# Antibody Fv variants against a Coriobacteriales plasmid stabilization protein

The target is a plasmid stabilization protein from Coriobacteriales.

Target sequence: MERHEVVLAPSVIAAMASITSKDDARRVRRRLEALAFAPHMGMVYDPAYDSARPPHEVLVTFAGHFGIYYTFDEEADEVHVEYLEDSRRDPMGKFQR

Starting Fv: VH: QVQLVQSGAEVKKPGASVKVSCKASGYTFTSGDAHWVRQAPGQGLEWMGRIDLHTGNAKYAPRLQDRVTMTRDTSTSTVYMELSSLRSEDTAVYYCARDDIERIPMKYWGQGTTVTVSS VL: DVVMTQSPLSLPVTLGQPASISCKSSQSLQDSDGFSPLNWFQQRPGQSPRRLIYEVSQRASGVPDRFSGSGSGTDFTLKISRVEAEDVGVYYCMQDLQDPDTFGQGTRLEIK

This is the structural model for those sequences.
């Protein structure tokens, strides 16, 4: 099984550093490891509101209550993780930071 | 690549304190935990505690919590461990270790700092 | 505290032969998702410890595939399929499920 490079945006690195639960941090790590082997496992993220829509199409997969929002760069053969958001947050505030 | 460089060897008398530093290079200082682990001569590894580099919050092994303090200085990428009221039993090599960005424990290890407590 | 007990404490092995190290925890290391944060470290003579395996069976980057981990619940094993001279050292298991993190007492692997 081929492993793909996973590139984390600076905001994702900051979000991971702010996770206080060991269980949540492990869940996010395990999902990122799975994503390296299966970059198409996520679903196209289709929010109910335009204010919750990211600036371009992304895929989403979940690690517990955290959404991992990413794209797969076919030319570079890389997974680009662009957002990490708590799914329990108000959807109107996502992606605005 | 991440490297951890610790301060030099120390010789202390019983009752004194020691403060060991661990300076990181690379882009992992604000992510994960930094741990301190010691090893007495001929003995195994003993976890002393950790500090969350994002929040600065520390957790200590119960056996040591009355005598150990861990801090970090983000401006110098350095973590510190201070052990007070030293006893001969505290003679050991003191290691710092850091988690990686994905919180897998103790990916990076310093070279160790020998602390000798003798009268 | 979770007590980690290793056996054997001393393990003489002939070059090229397999080696097996047991680690038992005083309570289950299974988390709420069914995974166990059980790690293995190697300490070569005169060196700092080195991470070998995390989460029971996941090899760290740069670790040869002759090293493997297995186990669940309270019983865990590190195996070396063919021991090489560079494998001499002390091996430690460590759990990071519950504070404080705790190490086994170590297994000294030697070439006989």
């Amino acid at each position: 099984m081929e492993r793909h490079e996973v590139v984390l945006a600076p905001s994702v690195i900051a979000a991971m550093a702010s996770i206080t639960s060991k269980d949540d941090a492990r869940r996010v790590r395990r999902r990122l490891e799975a994503l390296a082997f299966a970059p198409h496992m996520g679903m196209v993220y289709d929010p109910a509101y335009d204010s919750a829509r990211p600036p371009h199409e992304v895929l989403v997969t979940f690690a517990g209550h955290f959404g991992i929002y990413y794209t797969f760069d076919e030319e570079a053969d890389e997974v680009h993780v662009e957002y990490l958001e708590d799914s329990r947050r108000d959807p109107m505030g996502k992606f605005q930071r | 690549q991440v490297q951890l460089v610790q301060s030099g060897a120390e010789v202390k008398k019983p009752g004194a304190s020691v403060k060991v530093s661990c300076k990181a290079s690379g882009y992992t200082f604000t992510s994960g935990d930094a741990h301190w682990v010691r090893q007495a001569p001929g003995q195994g590894l003993e976890w002393m505690g950790r500090i969350d580099l994002h929040t600065g919050n520390a957790k200590y092994a119960p056996r040591l919590q009355d005598r150990v303090t861990m801090t970090r200085d983000t401006s110098t990428s350095t973590v510190y461990m201070e052990l007070s009221s030293l006893r001969s039993e505290d003679t050991a090599v003191y290691y710092c270790a850091r988690d990686d960005i994905e919180r897998i424990p103790m990916k990076y290890w310093g070279q160790g700092t020998t602390v000798t407590v003798s009268s | 505290d979770v007590v980690m007990t290793q056996s054997p404490l001393s393990l003489p092995v002939t070059l090229g032969q397999p080696a097996s190290i047991s680690c038992k925890s005083s309570q289950s290391l299974q988390d709420s998702d069914g995974f166990s944060p059980l790690n293995w470290f190697q300490q070569r003579p005169g060196q700092s410890p080195r991470r070998l395996i995390y989460e029971v069976s996941q090899r760290a980057s740069g670790v040869p595939d002759r090293f493997s981990g297995s186990g669940s619940g309270t019983d865990f094993t590190l195996k070396i399929s063919r021991v090489e001279a560079e494998d001499v050292g002390v091996y430690y298991c460590m759990q990071d499920l519950q504070d404080p993190d705790t190490f086994g007492q170590g297994t000294r692997l030697e070439i006989k």

None of these binders has been made or assayed; all structures and binding effects are predictions.

## The basic helix and its surroundings

Step 1. In terms of predicted binding, H:Arg50→Asp with L:Asp33→Trp makes the binder inferior to the start, which remains the working design. (H: and L: mark the binder's heavy and light chains, each numbered sequentially; unprefixed residues are the target's.) H:Arg50 sits near the like-charged Lys22, while L:Asp33 forms salt bridges with Arg27 and Arg30. The variant has no reliable pose. Losing those bridges is a plausible cause, but neither mutation is isolated.

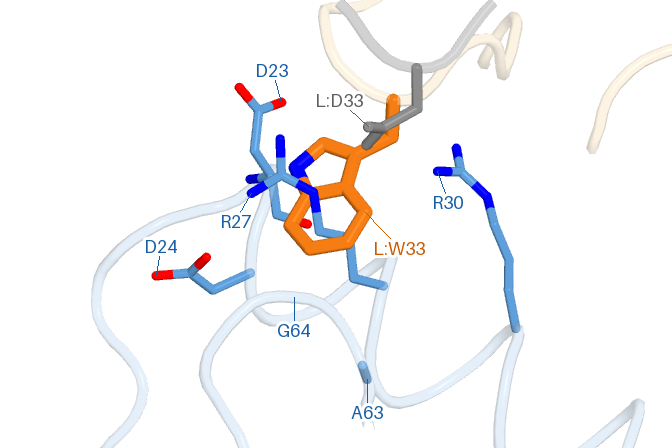
L:Asp33→Trp overlaid on the earlier pose near Arg27 and Arg30, with the old side chain gray, the new one orange and target residues blue. Here and below, any dashes link polar atoms that lie close in one sampled model; the discussion ignores those that don't recur across predictions.

Step 2. The binder is altered by L:Tyr54→Arg, and its predicted grip stays about the same. This framework tyrosine only grazes Arg29. Arginine bridges to Glu33 but brings positive charge near Arg29, so the effects may cancel. Tyrosine stays.

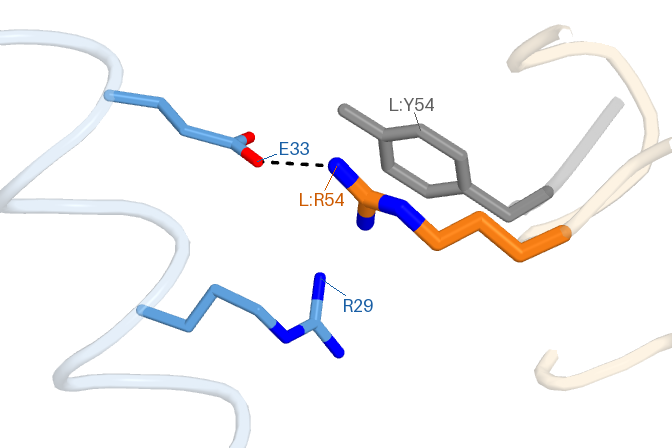
L:Tyr54→Arg beside Arg29 and Glu33.

Step 3. The H:Arg103→Tyr variant, modelled with the target, seems no different as a binder and is set aside. The CDR-H3 arginine hydrogen-bonds to the backbone of Met16, Ala17 and Ile19 and rests on Ala25. Tyrosine instead lies against Lys22 and Ala25, with several contacts shifting elsewhere. Packing may compensate for the lost bonds.

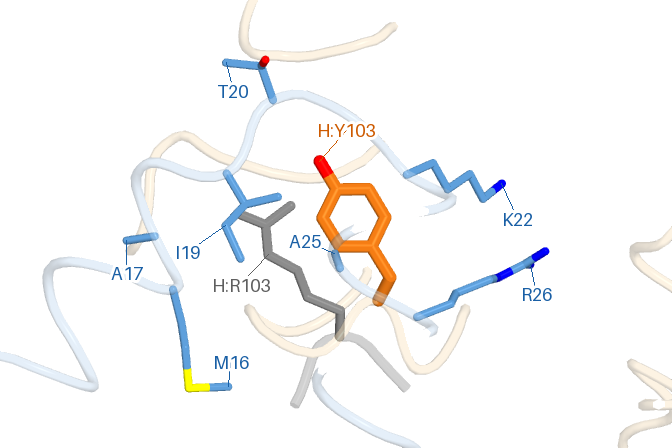
H:Arg103→Tyr among Met16, Ala17, Ile19, Lys22 and Ala25.

Step 4. L:Asp101→Ala is predicted to make the binder inferior to the working design. The CDR-L3 aspartate pairs with Lys22, which alanine cannot do, and the complex becomes uncertain. This charge appears to matter even though L:Asp99 also pairs with that lysine, so it is retained.

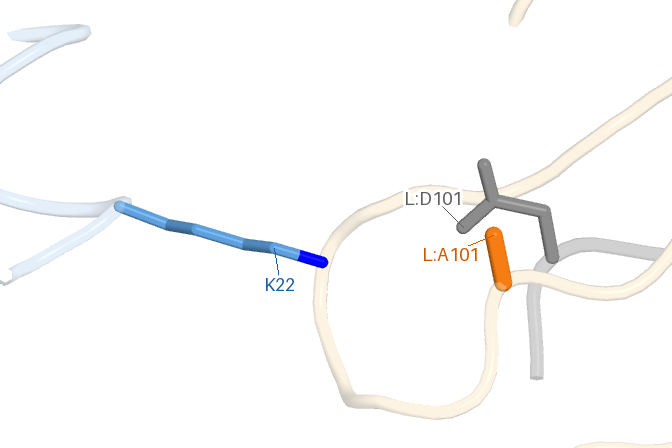
L:Asp101→Ala next to Lys22.

Step 5. The binder receives L:Asp96→Asn, and its computed grip loosens. The aspartate makes a salt bridge with Arg26 and backbone hydrogen bonds with Lys22 and Arg26. Asparagine is similar in size but neutral, and yields no dependable pose, which points to charge as the useful property. Aspartate stays.

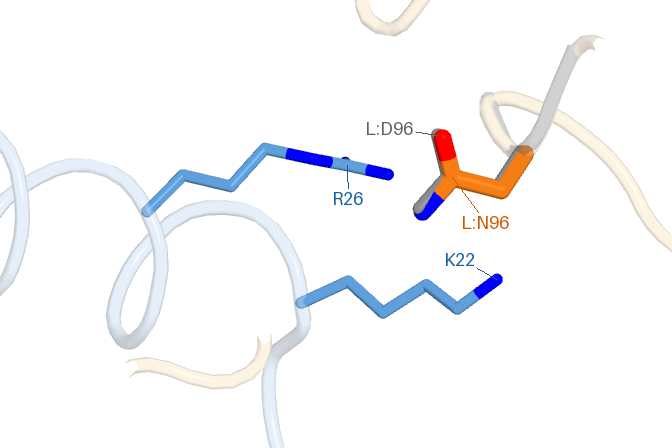
L:Asp96→Asn overlaid on the earlier pose by Lys22 and Arg26.

Step 6. The variant with L:Asp33→Gly and L:Tyr54→Arg is modelled as a weaker binder, without a settled pose, and is dropped. Since L:Tyr54→Arg alone changes little, glycine is the likelier cause: it removes the bridges to Arg27 and Arg30 and may make CDR-L1 more flexible.

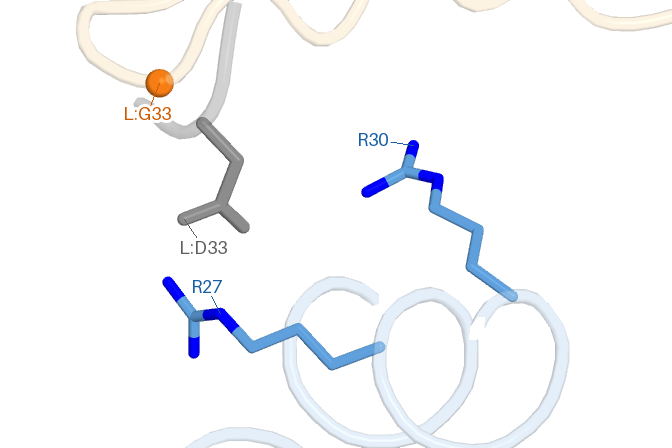
L:Asp33→Gly overlaid on the earlier pose by Arg27 and Arg30.

Step 7. For predicted binding, H:His54→Tyr with L:Asp33→Trp is inferior to the working design and is not kept. The histidine lies against Ala17 and Ser18, but the variant cannot be placed well enough to read new contacts. Every variant so far lacking L:Asp33 falls behind, suggesting that its two arginine partners favor an acid, although each also carries a second mutation.

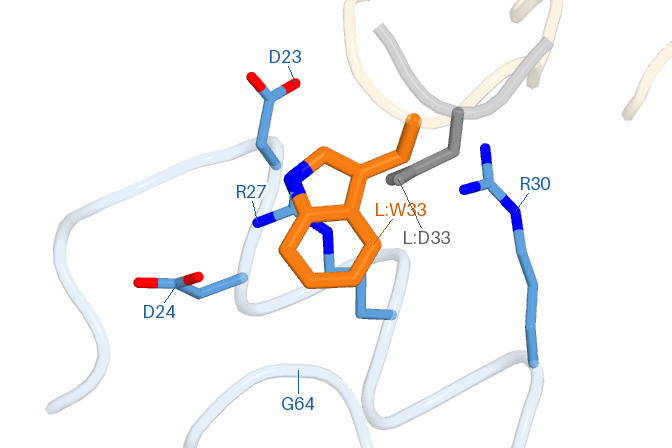
L:Asp33→Trp overlaid on the earlier pose among Asp23, Asp24, Arg27 and Arg30.

## Around Arg29 and Glu33

Step 8. The binder is altered by H:Tyr27→Asn and L:Tyr54→Glu, leaving its expected grip much as it was. Neither residue at H:27 makes lasting contact with the target. L:Glu54 gains a salt bridge to Arg29, while H:Glu102 loses its packing there and L:Ser32 loses its hydrogen bond to Arg27. The trade may be even, and neither mutation is kept.

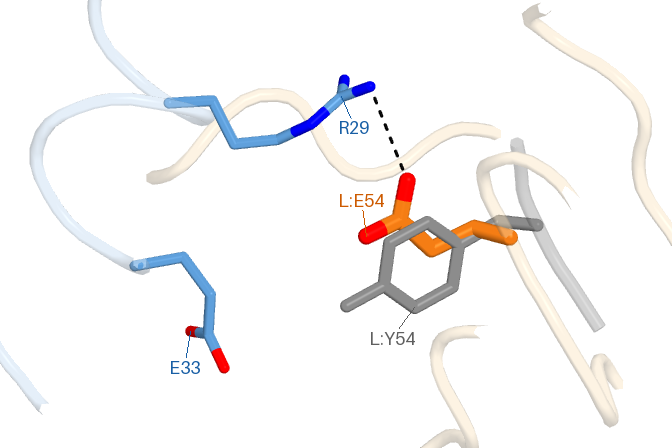
L:Tyr54→Glu beside Arg29 and Glu33.

Step 9. The L:Gln58→Lys variant, modelled in complex, is seemingly a stronger binder and becomes the working design. The CDR-L2 glutamine has no stable contact, whereas lysine reaches Glu33 for a salt bridge. Elsewhere H:Ser31 meets Ala17 and L:Asp99 releases Lys22. The new pair probably helps, though step 2 shows that a bridge to Glu33 does not guarantee a gain.

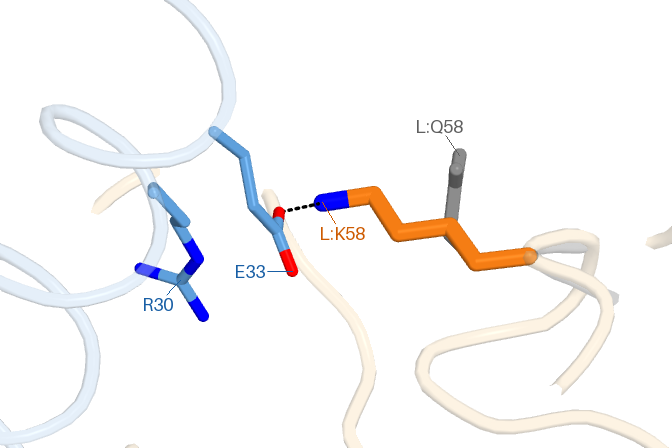
L:Gln58→Lys near Arg30 and Glu33.

## The patch from Ile13 to Ser18

Step 10. H:His54→Tyr leaves predicted binding on par with the working design. Both rings rest on Ala17 and Ser18, so the larger one finds no new partner. The mutation is not adopted at this step.

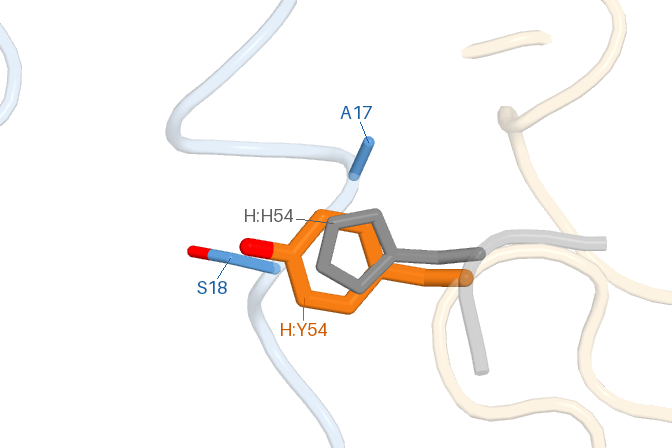
H:His54→Tyr against Ala17 and Ser18.

Step 11. The binder takes H:His54→Asp, and its predicted grip loosens sharply. No trustworthy pose remains. A short, charged side chain probably covers Ala17 and Ser18 poorly and sheds water without a positive partner to repay the cost. It is discarded.

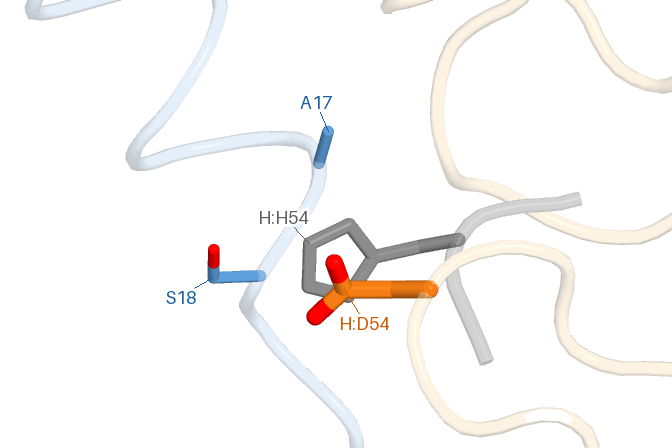
H:His54→Asp beside Ala17 and Ser18.

Step 12. Modelled with the target, the variant carrying H:Ile101→Leu and H:Ile104→Leu seems a far weaker binder and is dropped. The isoleucines contact Ile13 and Arg29, respectively; with leucines, the binding mode is unresolved. Hydrophobicity hardly changes, so side-chain branching may matter for fit or CDR-H3 shape. Either position could be responsible.

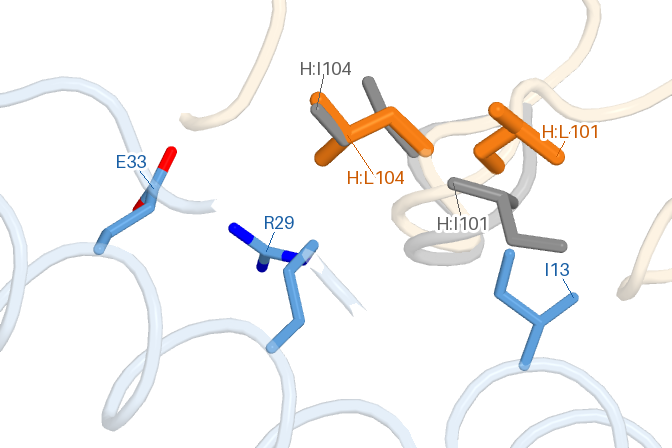
H:Ile101→Leu and H:Ile104→Leu with Ile13, Arg29 and Glu33.

Step 13. H:Asp52→Asn with H:His54→Tyr is predicted to make the binder superior, and both enter the working design. H:Asp52 has no persistent contact, but asparagine, whose amide can donate a hydrogen bond, engages the Ala17 backbone. The tyrosine covers Ala14 as well as Ala17 and Ser18. L:Asp99 regains Lys22, while H:Ser31 and H:Arg103 lose contacts with Ala17. Because tyrosine alone makes little difference, the gain likely comes from asparagine or the combination.

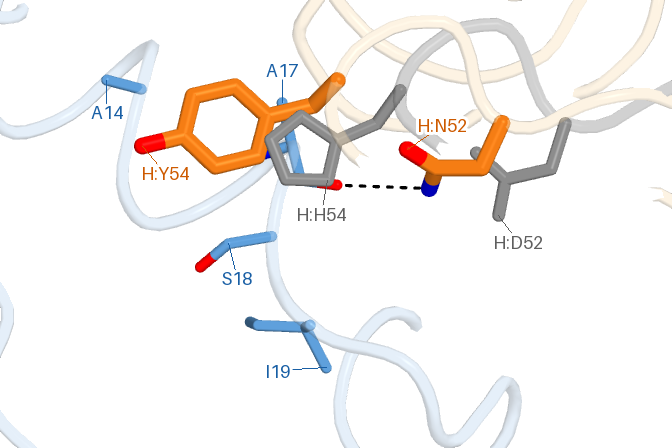
H:Asp52→Asn and H:His54→Tyr by Ala14, Ala17, Ser18 and Ile19.

## Neighbors of Arg30 and Lys22

Step 14. The binder is altered by L:Phe35→Glu, and its computed grip holds about level. Glutamate lies along Arg30 as the ring does, without forming a salt bridge, so an aromatic seems unnecessary here. L:Asp31 adds a bridge to Arg26 to no evident benefit. Phenylalanine stays.

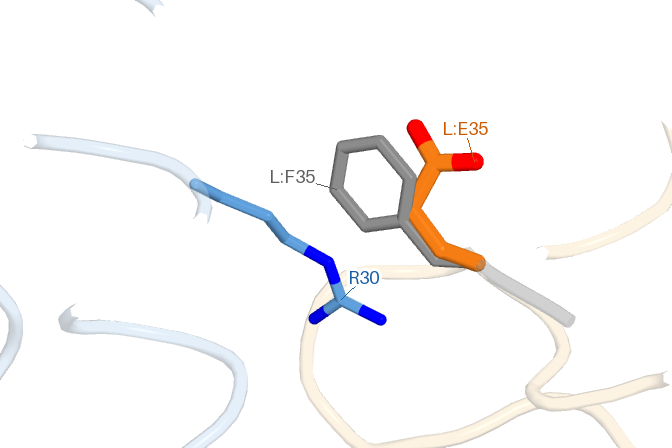
L:Phe35→Glu against Arg30.

Step 15. The modelled H:Arg50→Gln variant seems no different as a binder and is not kept. Glutamine removes a positive charge near Lys22 and only brushes that residue. H:Lys59 now lies close to Lys22, perhaps replacing one repulsion with another.

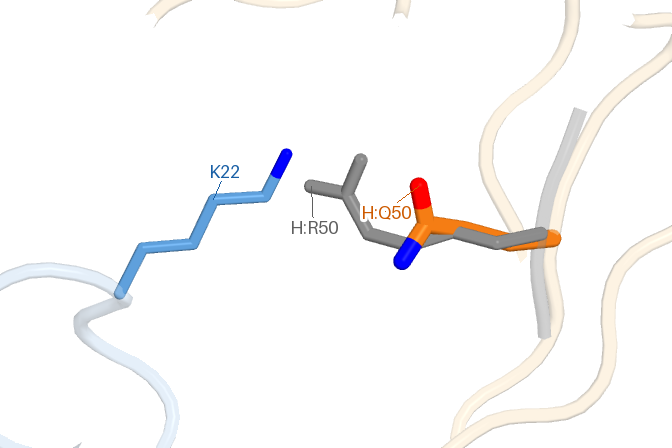
H:Arg50→Gln near Lys22.

## Heavy-chain packing surfaces

Step 16. In predicted binding, H:Glu102→Leu is superior to the working design and is carried forward. Glutamate packs against Arg29 but sits near the like-charged Glu33. Leucine keeps the packing without the charge, so relief of repulsion is the likely benefit.

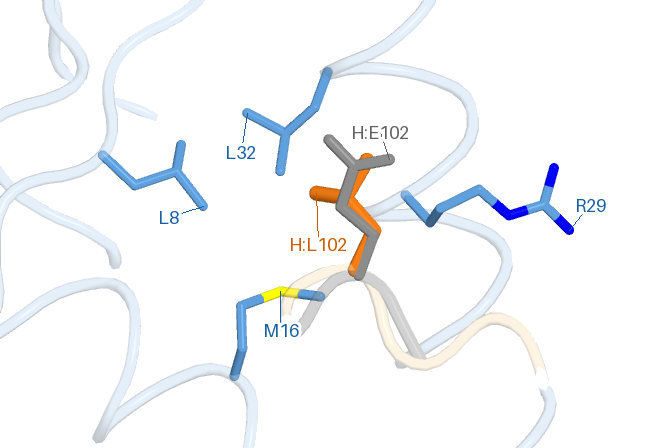
H:Glu102→Leu among Leu8, Met16, Arg29 and Leu32.

Step 17. The binder receives H:Tyr54→Val and H:Ile104→Lys, and its predicted grip is about unchanged. Valine keeps Ala17 and Ser18 but gives up Ala14. Lysine still lies against Arg29 and adds a salt bridge to Glu33, while L:Asp96 loses its bridge to Arg26. Gains and losses may balance, and neither mutation is kept.

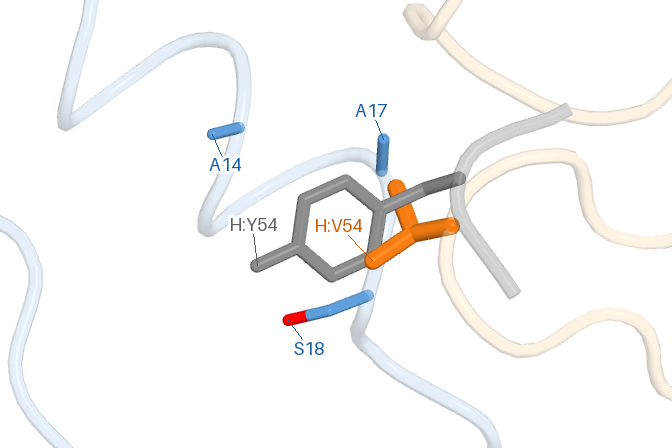
H:Tyr54→Val by Ala14, Ala17 and Ser18.

## The whole interface

The best design is that of step 16, carrying H:Asp52→Asn, H:His54→Tyr, H:Glu102→Leu and L:Gln58→Lys. It is predicted to bind far better than the start, with moderate confidence in the modelled interface.

Final Fv: VH: QVQLVQSGAEVKKPGASVKVSCKASGYTFTSGDAHWVRQAPGQGLEWMGRINLYTGNAKYAPRLQDRVTMTRDTSTSTVYMELSSLRSEDTAVYYCARDDILRIPMKYWGQGTTVTVSS VL: DVVMTQSPLSLPVTLGQPASISCKSSQSLQDSDGFSPLNWFQQRPGQSPRRLIYEVSKRASGVPDRFSGSGSGTDFTLKISRVEAEDVGVYYCMQDLQDPDTFGQGTRLEIK

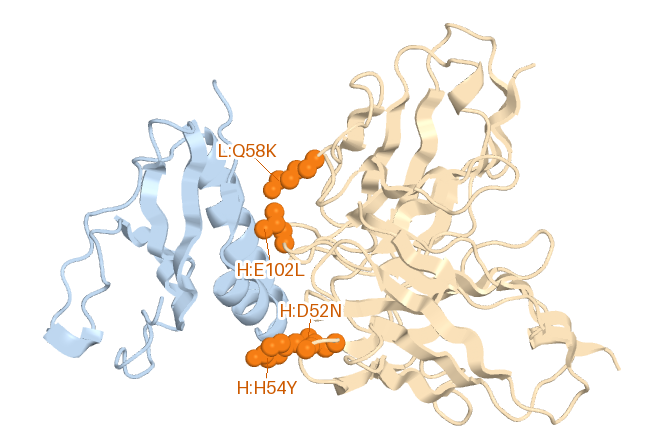
The final complex, with the target pale blue, the binder pale orange and side chains that differ from the start as orange spheres.

The predictions favor light-chain acids facing the target's basic helix: L:Asp101 at Lys22, L:Asp96 at Arg26 and, on evidence from paired mutations, L:Asp33 at Arg27 and Arg30. L:Asp31, L:Glu55 and L:Asp99 add salt bridges whose importance is untested. Near Glu33 the preference changes, toward lysine at L:58 and a nonpolar leucine over an acid at H:102.

On the uncharged patch, the models favor asparagine at H:52 to bond with the Ala17 backbone, together with an uncharged packing residue such as tyrosine at H:54. H:Ile101 and H:Ile104 supply packing against Ile13 and Arg29.

The changes to avoid are removing the key aspartates, placing aspartate at H:54 and turning both isoleucines into leucines. H:50, H:103, L:35 and L:54 tolerate the single substitutions tried, and an added salt bridge alone is no assurance of stronger predicted binding.